Designing a nanobody against a bacterial BspA family surface protein

The nanobody in this tutorial covers a patch made of a short helix and several neighbouring loops on its target, a bacterial BspA family leucine-rich repeat surface protein. The helix presents a phenylalanine and a lysine, while the loops offer backbone groups, small polar side chains, a leucine and more aromatic rings.

Target sequence: MKHKPTNVFELKELVRNEKINLGDIDTSNVGSFGLLFQNSTRKDFSGIETWGTSNVTYMVGTFSGAKHFNQDISSWDVSNVFEMSNMFLDADSFNQVVKWLGCS

Starting nanobody: QVQLVESGGGLVQAGGSLRLSCVVSGSASILYDDGWYRQAPGKQRELVAAIEAGGTISYVDSVKGRFTISKDNAKKTVYLQMNSLKPEDTADYFCNLEYFDGDSGWVWGQGTQVTVSS

The two are predicted to dock like this:
């Protein structure tokens, strides 16, 4: 892992740089994914499936408007997330079955 | 519409203290991810302190032990208490907040200048 952000603001700055491979980011110290890829133009989301998410509590709008996002993130641990509204709003390419969506 | 107003900046002697406030007005109902940034002349903007939606707080190493971020959701206000100020803390300070009002977004304030004289 080449990058280890400690909050959503640092993580957002990293992911805005489309030259950074998402698999090089250690997300284990990040507590929020709020609006992380909102309206992102990024086309290559490979590596995002490896992100440690067990400390994440908030995922509102994470991929809202991310037109090219279609990565399988079923492996994510969302057990501590208290809100994830609009996570895929206007994510026009998203076509995955995500097992934890709709779980109560 | 959501608006941010920073206040509390000014001129202060080294070793002094200031408290910055960032007040959210308009239709925003809840503050989630909140951060203070600063930008010194000729330098890039840097994150100074953050409170994430779950309550986790983080600081840049250069301000740890001197600055404290806090918020009051009832007043829709985020604070930055700055103690033991140094000349290198001189910068424009900006808040950047996530709001929810049926649609989510990030909003920036206009900034408040902090000048620390030696």
């Amino acid at each position: 892992m080449k990058h280890k952000p400690t909050n959503v603001f640092e993580l957002k700055e990293l992911v805005r740089n489309e030259k950074i491979n998402l698999g090089d980011i250690d997300t284990s110290n990040v507590g929020s994914f709020g609006l992380l890829f909102q309206n992102s133009t990024r086309k290559d989301f490979s590596g995002i499936e490896t992100w440690g998410t067990s400390n994440v509590t908030y995922m509102v709008g994470t991929f809202s408007g991310a037109k090219h996002f279609n990565q399988d993130i079923s492996s994510w641990d969302v057990s501590n997330v208290f809100e994830m509204s609009n996570m895929f709003l206007d994510a026009d390419s998203f076509n995955q079955v995500v097992k934890w969506l709709g779980c109560s | 519409q959501v608006q941010l107003v920073e206040s509390g900046g000014g001129l202060v002697q080294a070793g002094g203290s200031l408290r910055l406030s960032c007040v959210v007005s308009g239709s925003a109902s809840i503050l989630y991810d909140d951060g203070w940034y600063r930008q010194a002349p000729g330098k890039q903007r840097e994150l100074v302190a953050a409170i994430e939606a779950g309550g986790t707080i983080s600081y840049v190493d250069s301000v740890k032990g001197r600055f404290t971020i806090s918020k009051d959701n009832a007043k829709k206000t985020v604070y930055l208490q700055m103690n033991s100020l140094k000349p290198e803390d001189t910068a424009d300070y900006f808040c950047n907040l996530e709001y929810f009002d049926g649609d989510s977004g990030w909003v920036w304030g206009q900034g408040t200048q902090v000048t620390v004289s030696s």

Residues are numbered sequentially along each chain, without an antibody numbering scheme. All structures and effects here are computed, and none has been confirmed by experiment. Each candidate carries mutations in the nanobody and is compared with the parent, the best design so far. Its mutations are kept only if it becomes the new parent.

Candidate 1. What happens when D33W, E52G and A53P are combined? In CDR1, Asp33 packs against target Val8 and Phe9 and hydrogen-bonds to Ser32. In CDR2, Glu52 lies against target Asn7 and bonds to the backbone of Val8, Gly31 and Ser32, while Ala53 meets target Tyr58 and Phe82. Prediction: The set is predicted to impair binding severely. No reliable pose emerges. Losing both carboxylates probably dismantles a hydrogen-bond network, though no single mutation can be blamed.

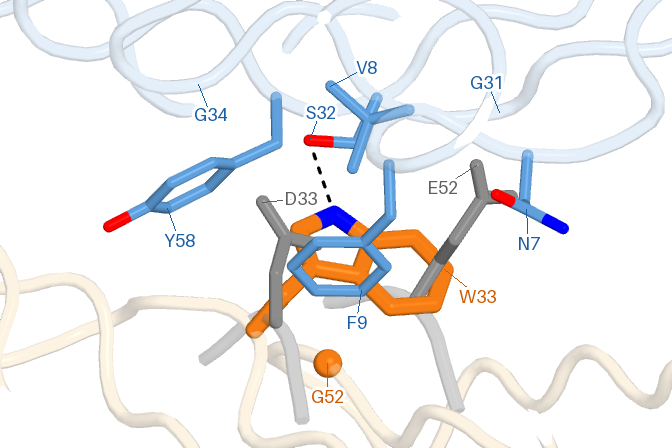
D33W and E52G near target Asn7, Val8, Phe9, Gly31 and Ser32, with old side chains gray, new ones orange and target residues blue. Only one of the repeated predictions is pictured each time, with dashes for its possible hydrogen bonds; some don't hold up in repeat predictions, and the text doesn't count them.

Candidate 2. How does N96Q fare, lengthening a CDR3 amide that only grazes target Phe9 and Lys12? Prediction: Predicted affinity is lower. Gln96 brushes Phe9 alone. Elsewhere, the binder's Glu52 loses its bond to the target Ser32 backbone, and its Ser104 leaves target Leu35. The extra methylene may nudge the binder out of register.

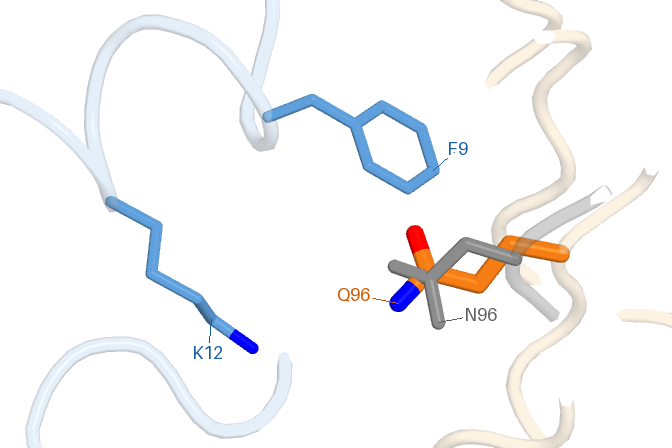
N96Q beside target Phe9 and Lys12.

Candidate 3. What follows from D33G, D34Y and S104G? Asp33 bonds to target Ser32, and Asp34 lightly touches target Phe9. Ser104, in CDR3, rests on target Leu35 and bonds to Gln38 through its own backbone. Prediction: This candidate is predicted to bind far more weakly, and it cannot be placed with confidence. Two glycines may loosen the loops and the tyrosine may crowd Phe9, but these effects cannot be separated.

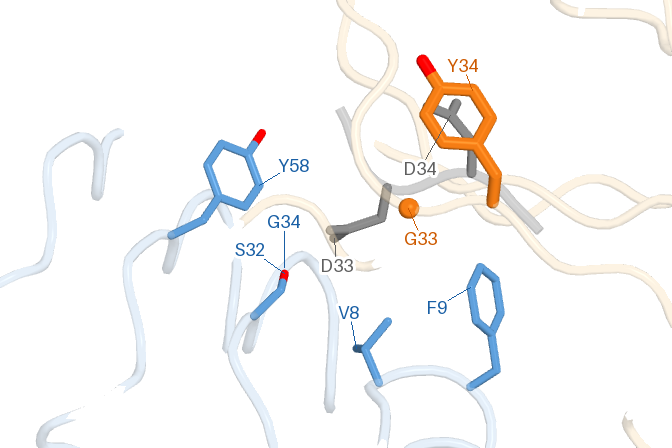
D33G and D34Y near target Val8, Phe9 and Ser32.

Candidate 4. What do Y32M, A50E and N96I do together? Tyr32 of CDR1 lies against target Tyr58 and Phe82, Ala50 of CDR2 packs on target Phe9, and Asn96 skims Phe9 and Lys12. Prediction: They are expected to reduce affinity sharply, leaving the pose uncertain. A charged glutamate pressed against the Phe9 ring is one plausible cause among the three.

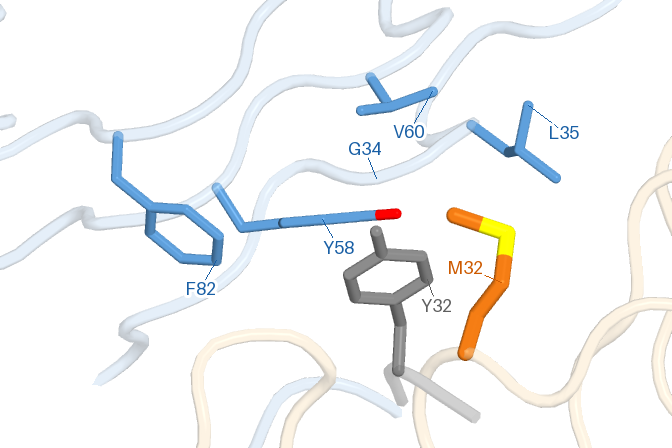
Y32M near target Leu35, Tyr58, Val60 and Phe82.

Candidate 5. What is the effect of A53W alone, which puts an indole where a methyl group meets target Tyr58 and Phe82? Prediction: It is predicted to diminish binding greatly, and no dependable complex forms. Aromatic rings often pair well, but the gap that holds alanine is probably too narrow for tryptophan.

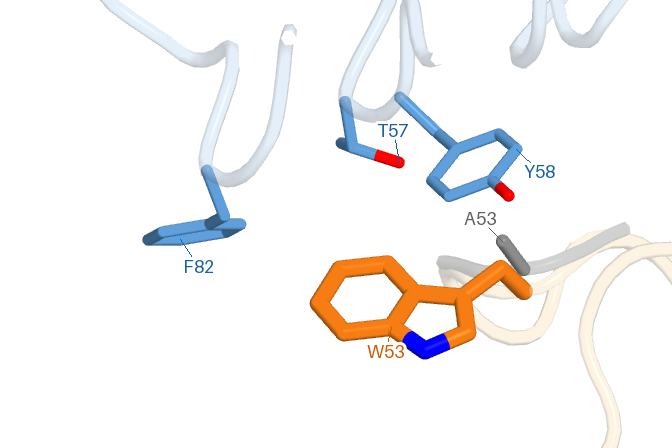
A53W beside target Thr57, Tyr58 and Phe82.

Candidate 6. How do D33E, D34P and E52I change the picture? Asp33 and Glu52 both hydrogen-bond to target Ser32, and Asp34 sits at the edge of target Phe9. Prediction: Predicted affinity is much lower, with no settled pose. Isoleucine cannot make side-chain hydrogen bonds, proline restricts the CDR1 backbone, and glutamate pushes the charge at 33 farther out. Any of these could contribute.

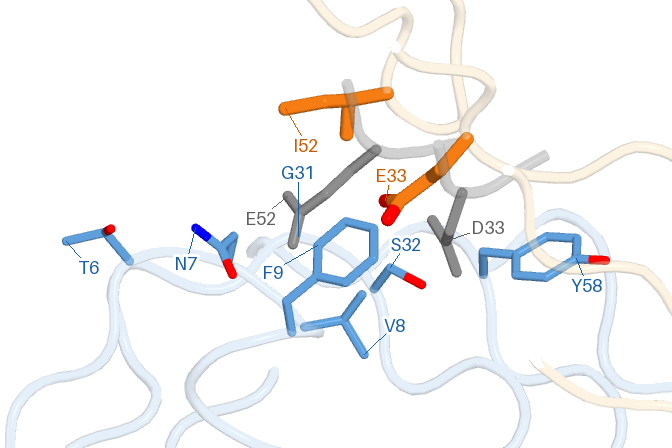
E52I and D33E near target Asn7, Val8, Phe9, Gly31 and Ser32.

Candidate 7. What if A53W comes with G102L and G105S? Ala53 faces target Tyr58 and Phe82, and the two CDR3 glycines make glancing contact with target Asn86 and Leu35, respectively. Prediction: The trio is predicted to impair binding heavily, and its placement is unresolved. A53W does this by itself, so all we learn about the CDR3 mutations is that they do not rescue it.

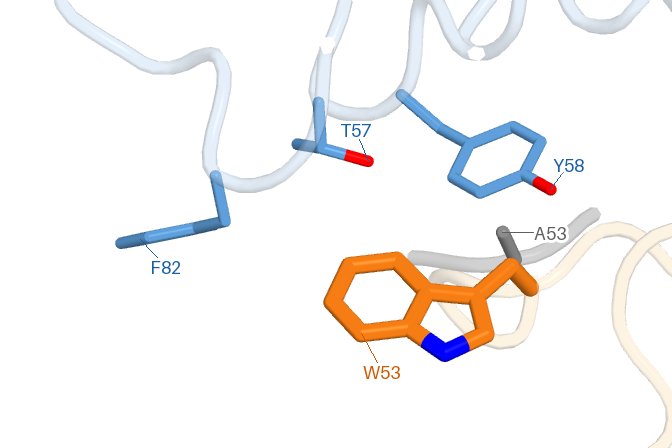
A53W among target Thr57, Tyr58 and Phe82.

Candidate 8. What comes of E52Q, which keeps the length but removes the charge of the side chain bonded to the backbone of target Val8, Gly31 and Ser32? Prediction: The candidate is predicted to bind more weakly. Gln52 retains the packing and the bonds to Val8 and Ser32, but loses the one to Gly31. A carboxylate has two oxygens to accept bonds from backbone NH groups, and an amide's single oxygen probably cannot serve them all.

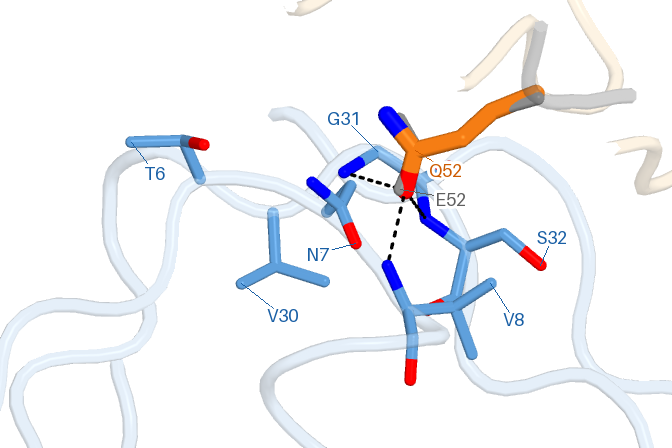
E52Q beside target Asn7, Val8, Gly31 and Ser32.

Candidate 9. Where do D33Q, G35S and S58N lead? Asp33 contacts target Val8, Phe9 and Ser32, Gly35 of CDR1 just reaches target Phe9, and Ser58 of CDR2 hydrogen-bonds to target Asn7. Prediction: A large drop in affinity is expected, and the model finds no convincing pose. All three side chains grow and one loses its charge, so crowding or weaker polar contacts could be responsible.

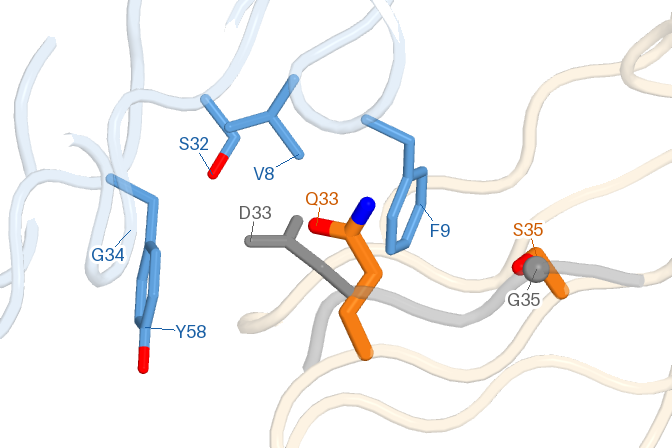
D33Q and G35S near target Val8, Phe9 and Ser32.

Candidate 10. What results from Y32R, G54L and S58D? Tyr32 packs against target Tyr58 and Phe82, Gly54 of CDR2 brushes target Thr57 and Phe82, and Ser58 bonds to target Asn7. Prediction: Together they are predicted to diminish binding drastically. With no trustworthy pose to inspect, the contacts cannot tell us which mutation matters.

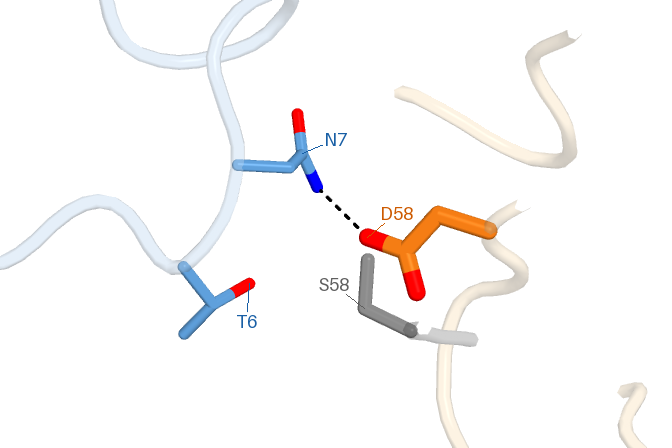
S58D beside target Thr6 and Asn7.

Candidate 11. How does the interface respond to Y32W, A50P and S104I? Tyr32 meets target Tyr58 and Phe82, Ala50 meets target Phe9, and Ser104 contacts target Leu35 and Gln38. Prediction: Predicted affinity is far lower. Pro50 still packs on Phe9, but Trp32 hardly reaches Tyr58 and Ile104 only grazes Gln38. The binder's Tyr37 leaves Phe9, and its Glu98 abandons Tyr58 for a salt bridge with target Lys12. The nanobody seems to shift, giving up more than the new ion pair repays.

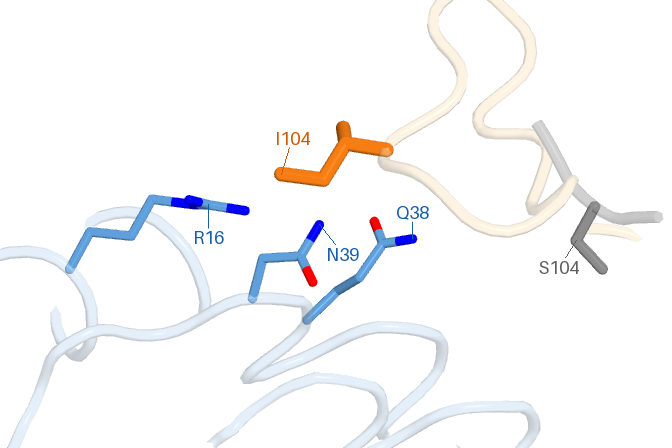
S104I near target Arg16, Gln38 and Asn39, with the old binder laid onto the new pose.

Candidate 12. What about D33N, D34N and W106F? Asp33 bonds to target Ser32, Asp34 skims target Phe9, and Trp106 of CDR3 spans target Phe9, Lys12 and Leu35. Prediction: This combination is expected to reduce affinity greatly, and it yields no credible pose. It removes two negative charges and shrinks a broad ring at once, so the cause stays open.

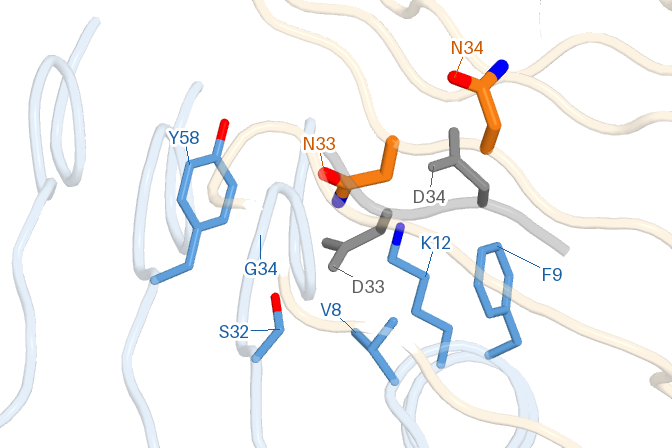
D33N and D34N near target Val8, Phe9, Lys12 and Ser32.

Candidate 13. What does D33N do on its own, swapping acid for amide against target Val8, Phe9 and Ser32? Prediction: The candidate is predicted to bind much more weakly. Asn33 keeps the same packing and the hydrogen bond to Ser32, so the contacts do not explain the loss. Since the shape is nearly unchanged, the carboxylate itself probably matters.

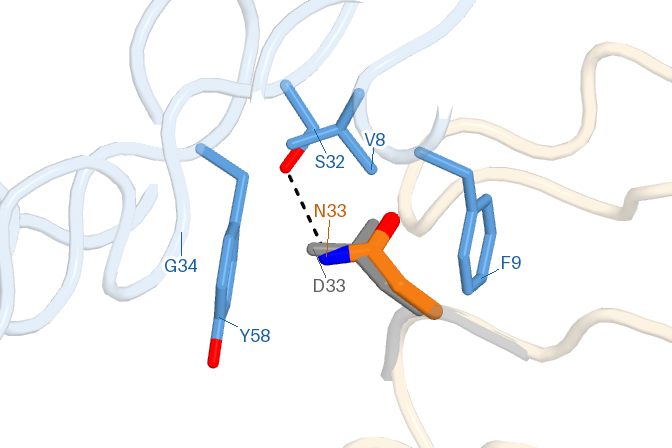
D33N beside target Val8, Phe9 and Ser32.

Candidate 14. How is N96K received, at the CDR3 position bordering target Phe9 and Lys12? Prediction: It is predicted to impair binding strongly, and the pose becomes unreliable. Glutamine already suggests that room here is limited. Lysine is longer still, and its positive charge may be repelled by Lys12.

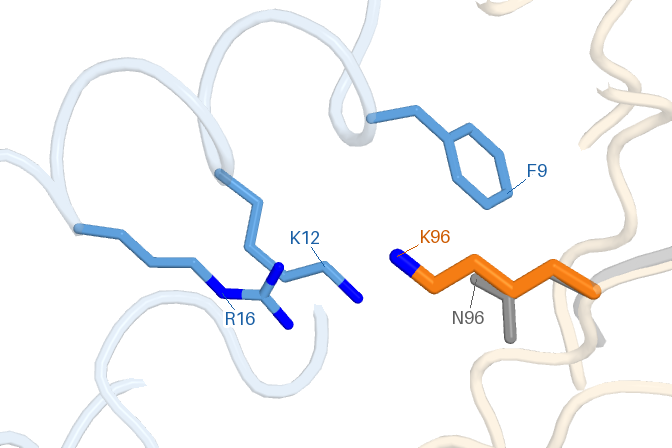
N96K near target Phe9, Lys12 and Arg16, with the variant laid onto the parent's pose.

Candidate 15. What happens with D33V, a branched, nonpolar replacement for the aspartate that lies against target Val8 and Phe9 and bonds to Ser32? Prediction: Predicted affinity is much lower, and no clear pose is found. Valine might seem to suit two hydrophobic neighbours, but like asparagine it lacks the charge, and it cannot bond to Ser32 through its side chain.

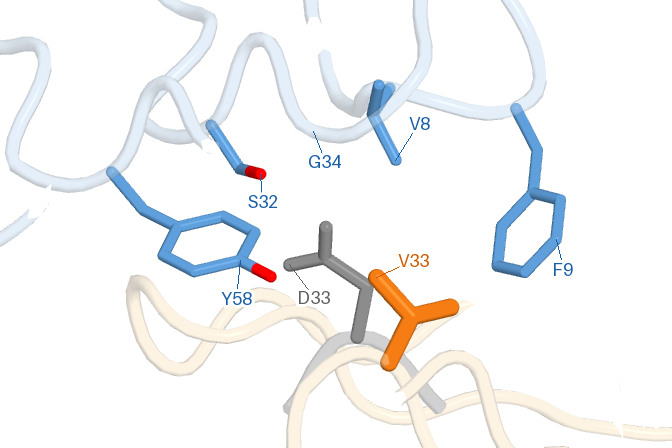
D33V beside target Val8, Phe9 and Ser32.

Candidate 16. What does Y32R do by itself, replacing the ring that rests on target Tyr58 and Phe82? Prediction: It is predicted to boost binding, and this candidate becomes the parent. Arg32 gives up Phe82, stays against Tyr58 and forms a salt bridge with target Glu83. The binder's Asn96 now packs on target Phe9, and its Phe100 on target Val60. The ion pair and a closer fit of CDR3 may both help. The loss in candidate 10 therefore probably involves G54L, S58D or both.

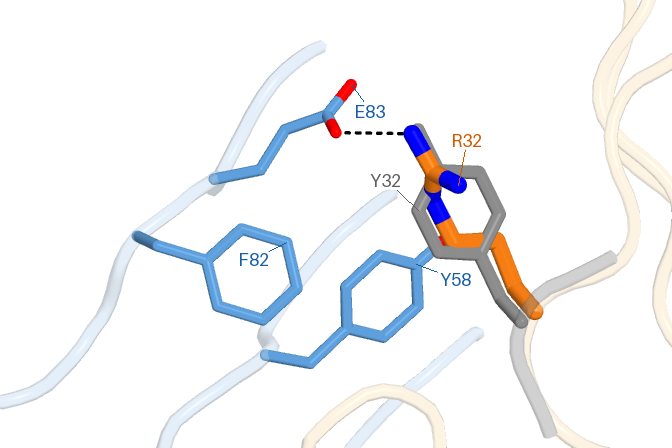
Y32R beside target Tyr58, Phe82 and Glu83.

Candidate 17. How does the Arg32 parent take G35H, which adds a ring where glycine lightly touches target Phe9? Prediction: The mutation is expected to reduce affinity steeply, with no well-defined complex. Having no side chain, glycine probably leaves room that Phe9 needs.

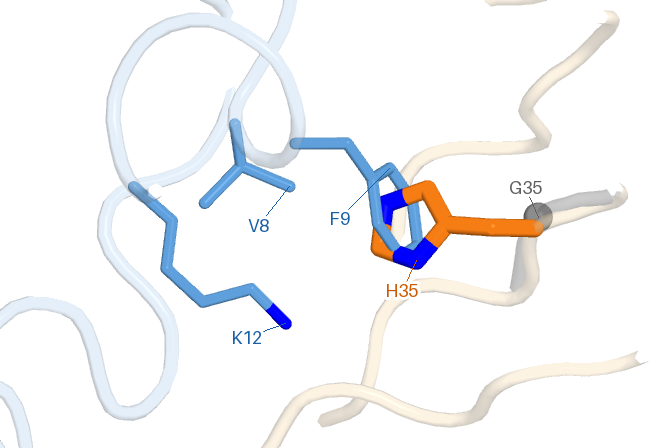
G35H near target Val8, Phe9 and Lys12, with the variant laid onto the parent's pose.

Candidate 18. What is the result of E52D, which keeps the charge but shortens the side chain bonded to the backbone of target Val8, Gly31 and Ser32? Prediction: This candidate is predicted to bind more weakly. Asp52 only packs on Ser32, and all three bonds are gone. The binder's Asn96 also loses its packing on target Phe9 and a hydrogen bond to Lys12. Taken with E52Q, this suggests that the site needs both charge and reach.

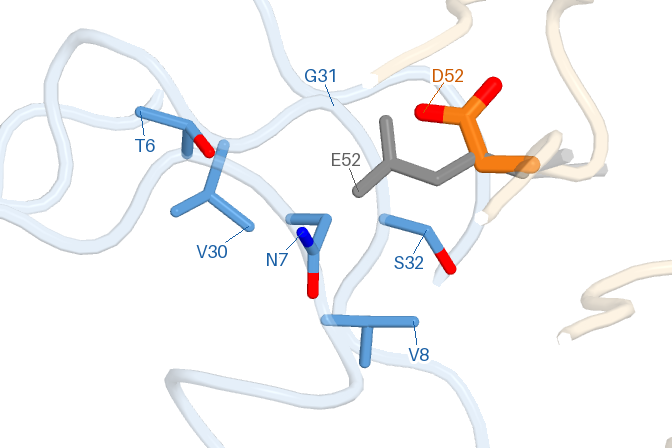
E52D beside target Asn7, Val8, Gly31 and Ser32.

Candidate 19. What do L31I, D34A and S58T bring? Leu31 of CDR1 has no lasting contact with the target, Asp34 grazes target Phe9, and Ser58 bonds to target Asn7. Prediction: The set is predicted to improve binding, so it becomes the parent. Ile31 stays clear of the target, Ala34 still grazes Phe9, and Thr58 keeps the Asn7 bond. The binder's Arg32 loses its salt bridge to target Glu83, which suggests that this pair is dispensable. The contacts do not account for the gain, and no one mutation can be credited.

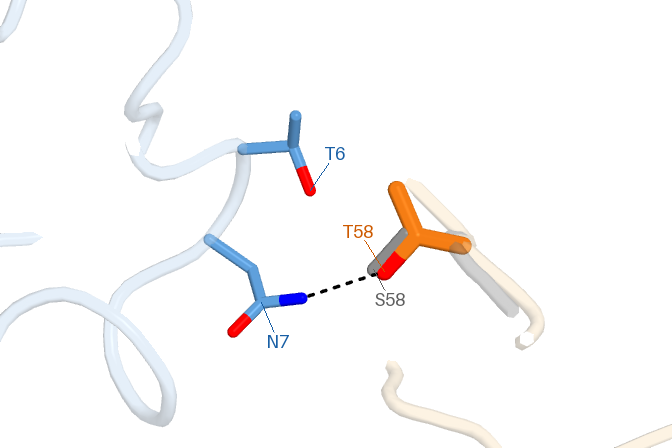
S58T beside target Thr6 and Asn7.

The best design overall is candidate 19, carrying L31I, Y32R, D34A and S58T. Its interface is modelled with confidence, and its predicted affinity is far higher than that of the starting nanobody.

Final nanobody: QVQLVESGGGLVQAGGSLRLSCVVSGSASIIRDAGWYRQAPGKQRELVAAIEAGGTITYVDSVKGRFTISKDNAKKTVYLQMNSLKPEDTADYFCNLEYFDGDSGWVWGQGTQVTVSS

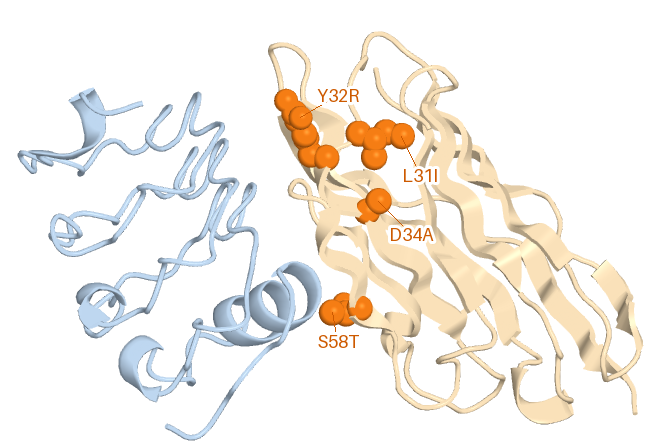
The whole final complex, with the target pale blue, the binder pale orange and the side chains that differ from the start as orange spheres.

What does this target want from a binder? The predictions favor two precisely placed carboxylates: Glu52, long enough to reach the backbone of target Val8, Gly31 and Ser32, and Asp33, bonded to target Ser32. They also favor a snug pocket for target Phe9, lined by the binder's framework Tyr37 and Leu47 with Ala50, Asn96 and Trp106. Gly35 seems to leave room there, and the short amide of Asn96 also bonds to target Lys12.

Around target Tyr58, the favored design has arginine at 32, a small alanine at 53 and a hydrogen-bonding Glu98. Its Phe100 covers target Val60, Ser104 and Trp106 cover target Leu35, and a hydroxyl at 58 meets target Asn7. Several of these positions are never mutated alone, so their preferences are less certain.

The predictions argue against neutralizing binder position 33 or 52, shortening 52, placing large rings at 35 or 53, and lengthening 96, especially with a positive charge.